User: The target is an acyltransferase from a Gammaproteobacteria bacterium: MQSLEGLKLGVDAERVLVGSSAENRAAALALVSQGKRFLHIYSRDLDHAIYDNPPFVEAVRKLALYSRYSQIRILVRNSEKIVSRGHGLVALAQQLSSFIQIRKPAPDHDGYNEAFLVVDKMGVLHRKLSDRYEGEVSFHAPEQAAVLVKFFDEVWELSEPDPQLRRLHI

The starting nanobody, numbered sequentially along its chain: QVQLQESGGGLVQPGGSLRLSCAASGSTFSDNDVGWYRQAPGKQREPVAISDVDGDLSYAEPVKGRFTISRDNAQNKVYLQMNSLKPEDTAVYYCWLRSLEDFEDSWGQGTQVTVSS

Co-folded model of the target and the binder:
Amino acid sequence: MQSLEGLKLGVDAERVLVGSSAENRAAALALVSQGKRFLHIYSRDLDHAIYDNPPFVEAVRKLALYSRYSQIRILVRNSEKIVSRGHGLVALAQQLSSFIQIRKPAPDHDGYNEAFLVVDKMGVLHRKLSDRYEGEVSFHAPEQAAVLVKFFDEVWELSEPDPQLRRLHI
Amino acid sequence: QVQLQESGGGLVQPGGSLRLSCAASGSTFSDNDVGWYRQAPGKQREPVAISDVDGDLSYAEPVKGRFTISRDNAQNKVYLQMNSLKPEDTAVYYCWLRSLEDFEDSWGQGTQVTVSS
Repeated sequence: MQSLEGLKLGVDAERVLVGSSAENRAAALALVSQGKRFLHIYSRDLDHAIYDNPPFVEAVRKLALYSRYSQIRILVRNSEKIVSRGHGLVALAQQLSSFIQIRKPAPDHDGYNEAFLVVDKMGVLHRKLSDRYEGEVSFHAPEQAAVLVKFFDEVWELSEPDPQLRRLHI
Repeated sequence: QVQLQESGGGLVQPGGSLRLSCAASGSTFSDNDVGWYRQAPGKQREPVAISDVDGDLSYAEPVKGRFTISRDNAQNKVYLQMNSLKPEDTAVYYCWLRSLEDFEDSWGQGTQVTVSS
């Protein structure tokens, strides 16, 4: 993977390929660490290898608390691994529920197999197949971000809180 | 409603310098990301230099070391000092502001910069 050092959210449009869990984890952290307003995560199972680590959880906490306007929305189709193993990002969402919301997509979207993370409607980490790690990251892809966020919002409008995640509050 | 007005564009020889200025009304720069974009004929508008709300500065790779953004929050102005200008810097330059509150972009009307012999 090409180095992400020095790439700036909202400025650097270069597309960098990722192909491993470690590369996706580094790209997600680098994007979220520069976020100020929005985070959208669309995933099948909230990929523990990418999202369940202390640096990433801390970066999300800082974004959530950056201002009163911060909004973090997470869609997770299948919560079975979260229930059985726990997940630091889910625990954070429970602590910061006014800023971070997690929902389950309606079954209508069961045919959608992509995974993505969008920061501030500008930075994009995108995998065409959610069970693979091949993907790309860009710190400035506003047109791609707009397409993904529009799709995310359509799914979000019909989604509901996942009852299985509610039992983790205890 | 934010209004942005650029000034300082013009015709300059290669190797020359220009200083662009942008004044805002209807909002302040102190609580917002501000900066400069440019658009050459037939190309998409692209970021040039950004001064974010935390004071961090970002520059597009083609202009690093040659352009300097600065802001004066007391006078509600942002500047772009452009040195060592090249013909490829020829474009309409736009002042840009993004509100953290509603995350909407505001644009000036643009000022033409032409770098030619």

All structures and outcomes here are model predictions, untested by experiment.

Real talk, is the nanobody mutant with Asp33→Leu and Ser58→Thr bad news for predicted binding?

Model: Yes, predicted binding suffers badly. Asp33 in CDR1 forms a salt bridge with the target's Lys36, and Ser58 in CDR2 rests against its Lys8 and Val11. The mutant has no reliable pose, and either replacement could be responsible.

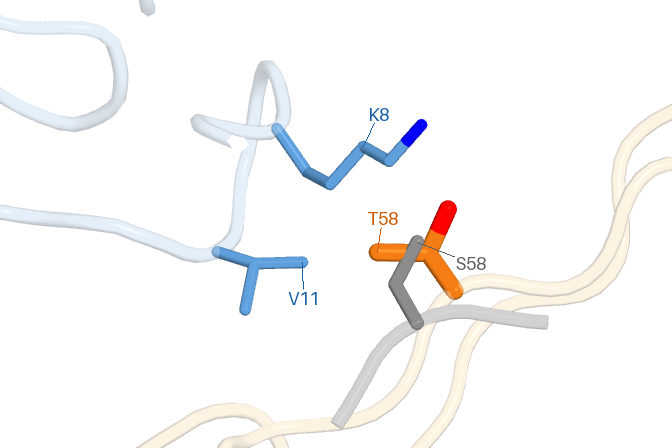
Ser58→Thr beside target Lys8 and Val11, with the old side chain gray, the new one orange and target residues blue. Here and below, any dashes link polar atoms that lie close in one sampled model; the text counts only contacts that most of the models share.

User: Up, down or flat: how does Leu100→Ile affect modelled binding?

Model: Down, sharply. Leu100 in CDR3 lies against the target's Lys36 and Tyr66, and with isoleucine the model cannot place the nanobody confidently. Branching next to the backbone may fit this spot poorly.

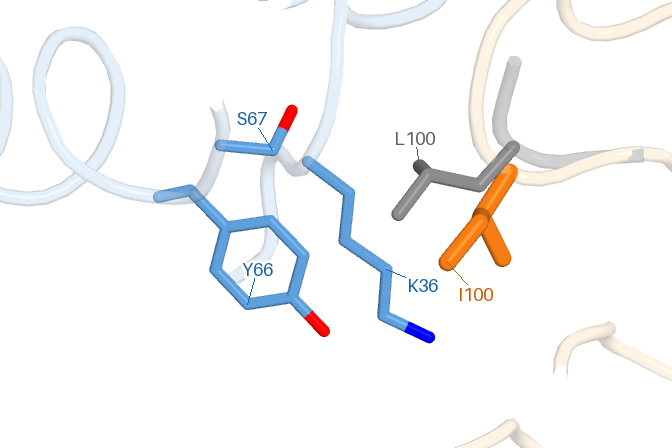
Leu100→Ile overlaid on the earlier pose, with target Lys36, Tyr66 and Ser67.

User: Does Leu100→Phe with Glu101→Val enhance predicted affinity over the running best?

Model: No, it is comparable. Phe100 trades the target's Lys36 for Ser67 and Tyr69 while keeping Tyr66. Val101 still touches Tyr69 but loses glutamate's hydrogen bond to it. Both new residues make backbone hydrogen bonds to target Arg37, and the nanobody's Phe103 reaches target Lys121. Gains and losses may cancel, and the starting design stays.

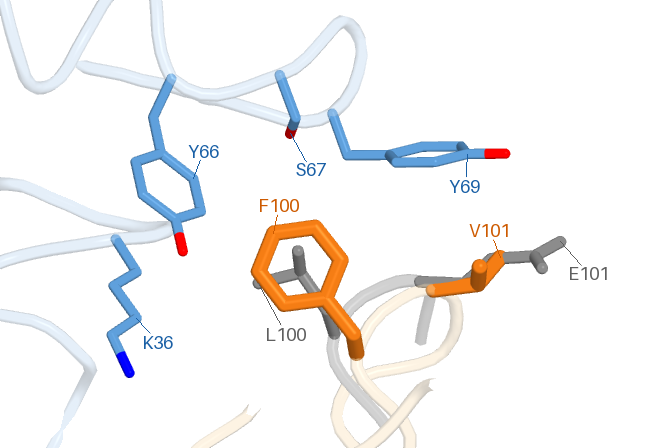
Leu100→Phe and Glu101→Val with target Lys36, Tyr66, Ser67 and Tyr69.

User: Is Leu100→Phe with Asp102→Thr bad news for binding?

Model: No, good news: predicted binding rises, making this the running best. Phe100 again meets the target's Tyr66, Ser67 and Tyr69, plausible company for an aromatic ring. Position 102 has no lasting target contact before or after. Neither replacement appears alone, so they share the credit.

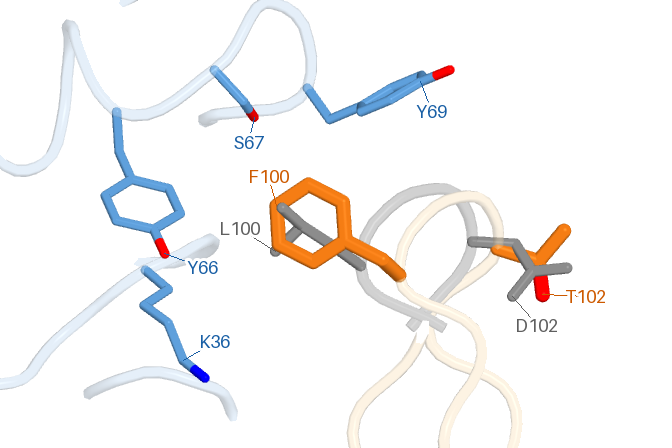
Leu100→Phe and Asp102→Thr with target Lys36, Tyr66, Ser67 and Tyr69.

User: Up, down or flat for Asp33→Ser, Ser99→Asp and Glu101→Val together?

Model: Up, by a large predicted margin, and all three carry forward. Ser33 gives up the salt bridge to target Lys36, but Asp54 in CDR2 gains one. Position 99 makes no consistent contact either way, and Val101 keeps glutamate's backbone bond to target Arg37 and its contact with Tyr69. The nanobody's Arg98 also gains target Met122, and Phe100 gains Arg37. The loops may settle better, though no single replacement can be credited.

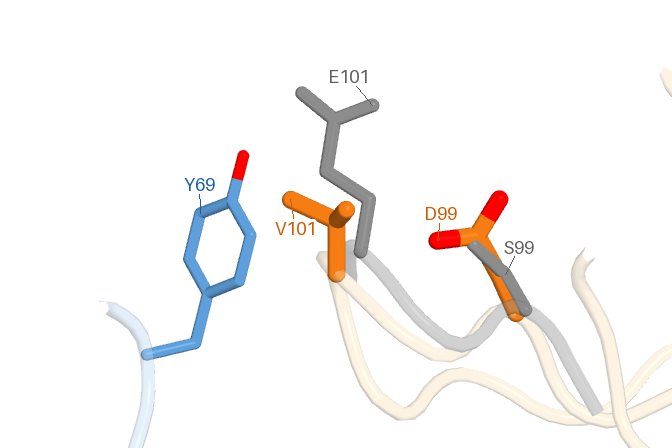
Glu101→Val and Ser99→Asp with target Tyr69.

User: Do Ser58→Trp, Val101→Asp and Phe103→Val together enhance expected affinity?

Model: No, it is greatly diminished, and no dependable pose emerges. Tryptophan may crowd the target's Lys8 and Val11, and aspartate puts a charge beside its Tyr69. Valine is probably too small to cover target Arg37, Phe38, Asp120 and Lys121 as Phe103 does. These effects cannot be separated.

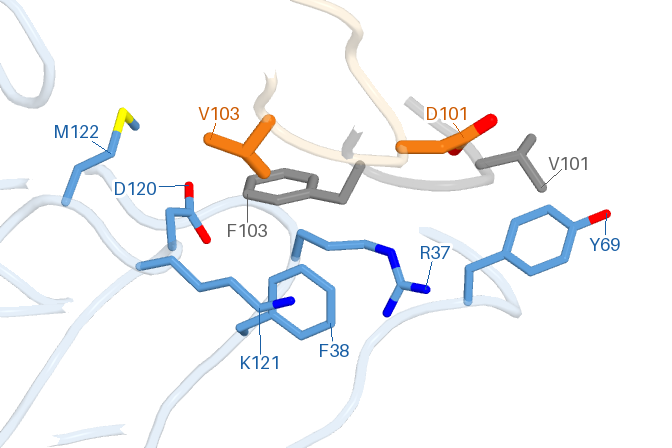
Phe103→Val and Val101→Asp with target Arg37, Phe38, Tyr69, Asp120, Lys121 and Met122.

User: Real talk, is Tyr59→Asp with Val101→Met bad news?

Model: Yes, modelled binding suffers heavily. Position 59 in CDR2 only grazes the target's Val11 with either residue, and Met101 keeps valine's backbone bond to target Arg37 and contact with Tyr69. The contacts do not explain this drop.

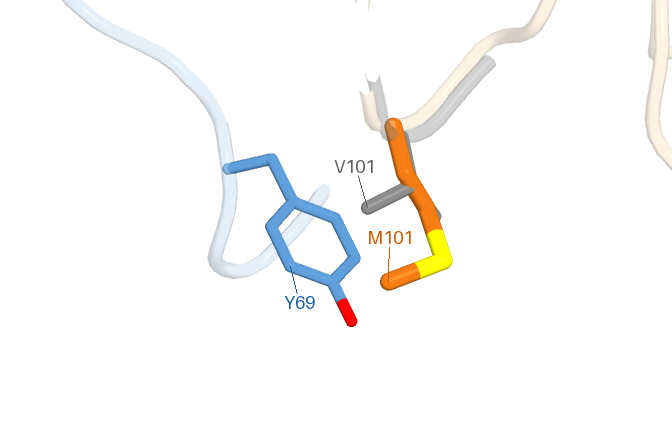
Val101→Met with target Tyr69.

User: Up, down or flat: what does Asp54→Gln do to predicted binding?

Model: Down, steeply, with no trustworthy pose. Asp54 forms a salt bridge with the target's Lys36 and both touches and hydrogen-bonds to its Tyr66. Glutamine is longer and neutral, so the loss of a compact negative group is the likely cause.

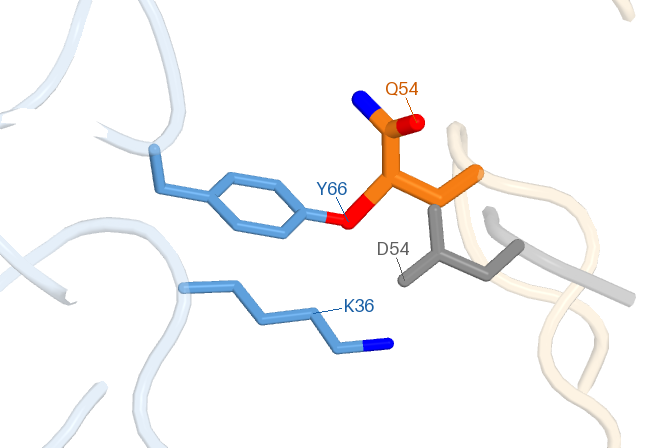
Asp54→Gln with target Lys36 and Tyr66.

User: Does combining Asp52→Tyr, Tyr59→Phe and Phe103→Tyr enhance predicted affinity?

Model: No, it is much diminished, and the nanobody docks differently. Residue 52 in CDR2 leaves its salt bridge with target Lys36 and lies against Arg85, while Phe59 loses the faint touch on Val11. Tyr103 moves to the target's Ile82, Gly86, Val90 and Leu168, hydrogen-bonding to the Ile82 backbone. Losing the salt bridge may contribute to the shift, but that replacement is not isolated.

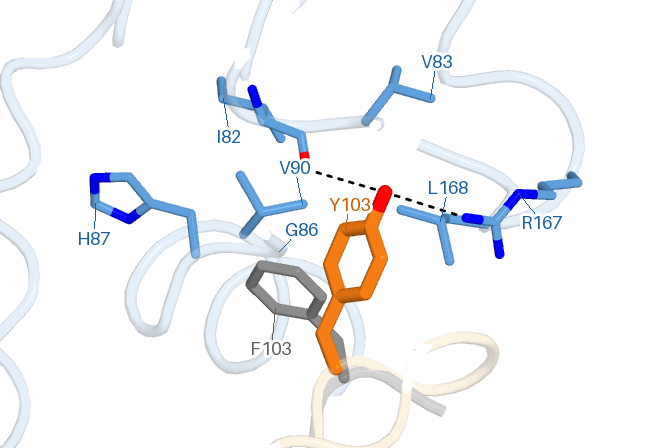
Phe103→Tyr, with the old binder overlaid on the new pose, near target Ile82, Val83, Gly86, His87, Val90, Arg167 and Leu168.

User: Is Asp54→Ile bad news for binding?

Model: Yes, predicted binding falls a long way, and the pose becomes uncertain. Isoleucine could touch the target's Tyr66, but it can neither hydrogen-bond to it nor pair with Lys36. Hydrophobic contact seems a poor substitute.

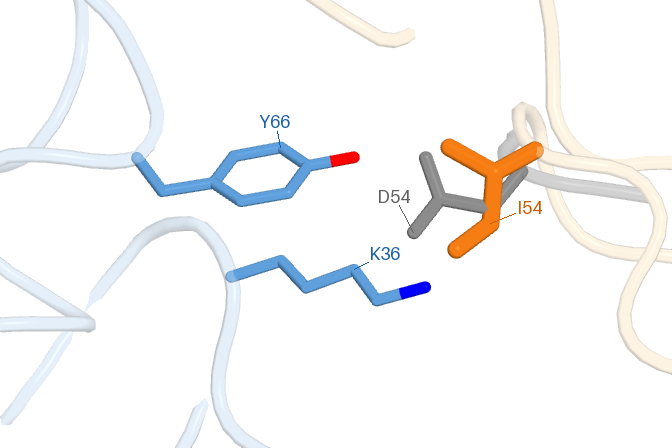
Asp54→Ile overlaid on the earlier pose, with target Lys36 and Tyr66.

User: Up, down or flat for Asp54→Asn, Val101→Ile and Phe103→Leu?

Model: Far down in the predictions, without a convincing pose. Asparagine keeps aspartate's size but lacks the charge for target Lys36. Isoleucine adds bulk by target Tyr69, and leucine removes the ring beside Arg37 and Phe38. The result fits a need for charge at 54 without proving it.

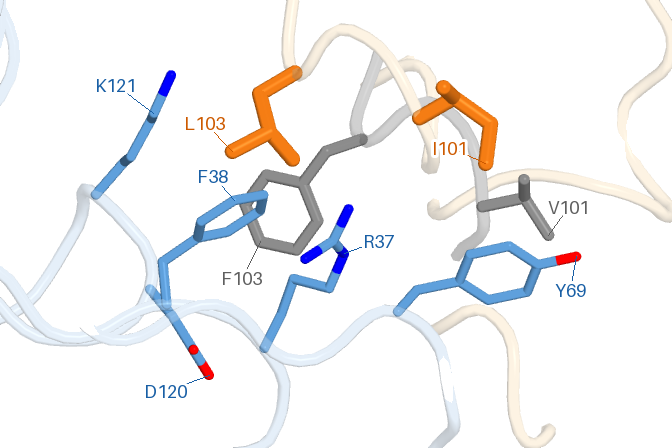
Phe103→Leu and Val101→Ile with target Arg37, Phe38, Tyr69, Asp120 and Lys121.

User: Does Asp52→Glu enhance computed affinity over the running best?

Model: No, it is diminished. The salt bridge to target Lys36 disappears, and Glu52 merely brushes Leu9 and Lys36. The nanobody's Arg98 also loses target Met122. Since the charge is unchanged, the extra methylene probably misplaces the carboxylate.

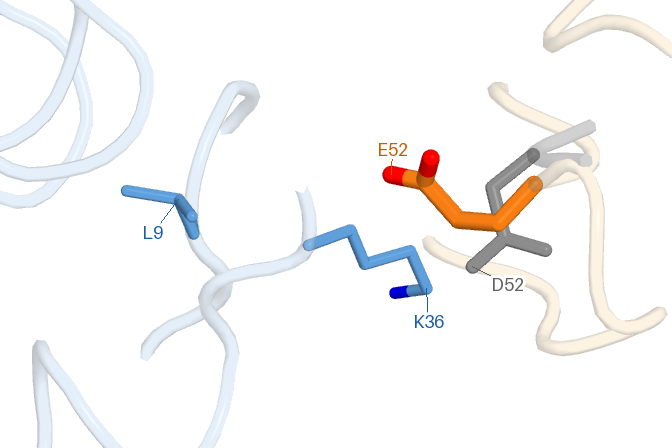
Asp52→Glu with target Leu9 and Lys36.

User: Real talk, is Asp54→Trp bad news?

Model: Yes, expected binding suffers severely, and the model settles on no clear pose. A large ring replaces the carboxylate that engages the target's Lys36 and Tyr66. Like every other replacement at 54, it removes the negative charge, which is the likeliest shared cause.

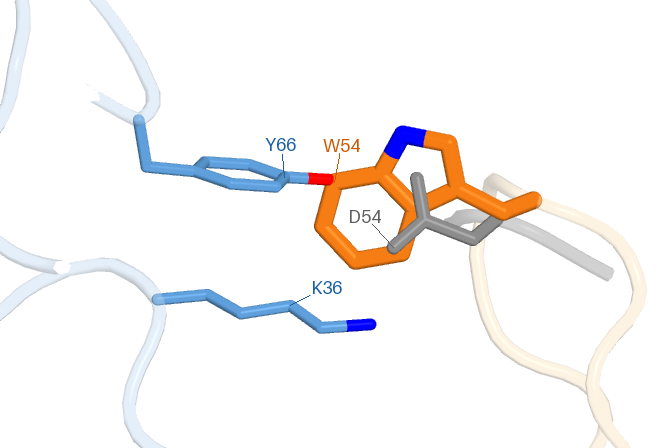
Asp54→Trp overlaid on the earlier pose, with target Lys36 and Tyr66.

User: Up, down or flat: how does Phe103→Trp affect predicted binding?

Model: Up, and it becomes the running best. Trp103 keeps phenylalanine's contacts with the target's Arg37, Phe38, Asp120 and Lys121 and adds a hydrogen bond to the Asp120 backbone. The indole offers a broad face and an NH donor, which plausibly explains the gain from this lone replacement.

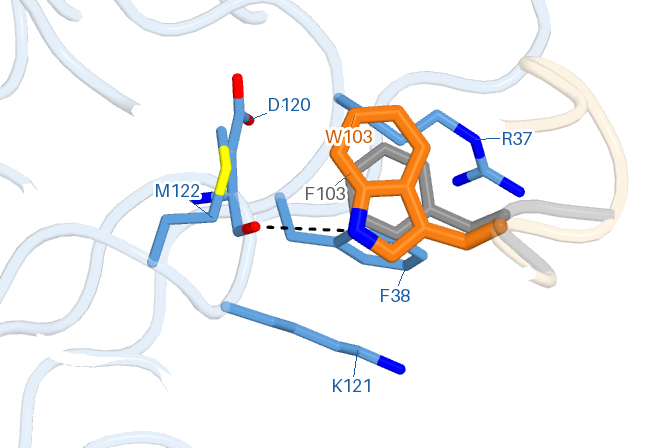
Phe103→Trp with target Arg37, Phe38, Asp120, Lys121 and Met122.

User: Do Phe100→Met, Val101→Glu and Trp103→Phe together enhance modelled affinity?

Model: No, it is strongly diminished. Phe100 touches the target's Lys36, Arg37, Tyr66, Ser67 and Tyr69, with a backbone bond to Arg37, whereas Met100 only skims Lys36, Arg37 and Tyr69. Phe103 loses target Lys121 and the bond to Asp120. Glu101 adds a hydrogen bond to Tyr69, apparently too little to compensate. Undoing tryptophan's gain probably accounts for part of the fall.

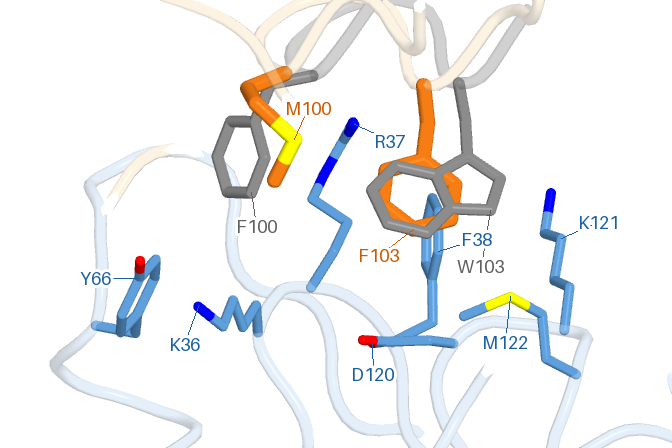
Trp103→Phe and Phe100→Met with target Lys36, Arg37, Phe38, Tyr66, Asp120, Lys121 and Met122.

User: Which design is best overall?

Model: The one carrying Asp33→Ser, Ser99→Asp, Leu100→Phe, Glu101→Val, Asp102→Thr and Phe103→Trp. It has a confidently modelled interface and is predicted to bind far better than the start.

Its sequence: QVQLQESGGGLVQPGGSLRLSCAASGSTFSDNSVGWYRQAPGKQREPVAISDVDGDLSYAEPVKGRFTISRDNAQNKVYLQMNSLKPEDTAVYYCWLRDFVTWEDSWGQGTQVTVSS

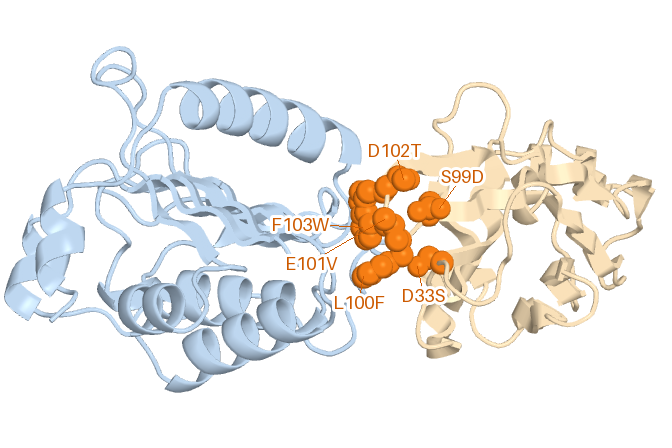
The whole final complex, target pale blue and binder pale orange, with side chains that differ from the start as orange spheres.

User: What does this target want from a binder?

Model: The predictions favor short acidic side chains at nanobody positions 52 and 54, both paired with the target's Lys36, with Asp54 also bonding to Tyr66. In CDR3 they favor tryptophan at 103, covering target Arg37, Phe38, Asp120 and Lys121. With less direct evidence, they favor phenylalanine at 100, against target Tyr66, Ser67 and Tyr69. Valine suits 101, where the bond to Arg37 comes from the backbone. The nanobody's Pro47, Ile50 and Ser58 complete the interface around target Val11, His140 and Lys8.

The clearest things to avoid are neutral residues at 54, lengthening Asp52 to glutamate and isoleucine at 100. Smaller side chains at 103 and changes at 58 or 59 also accompany large predicted losses, but only alongside other replacements, so those warnings are less certain.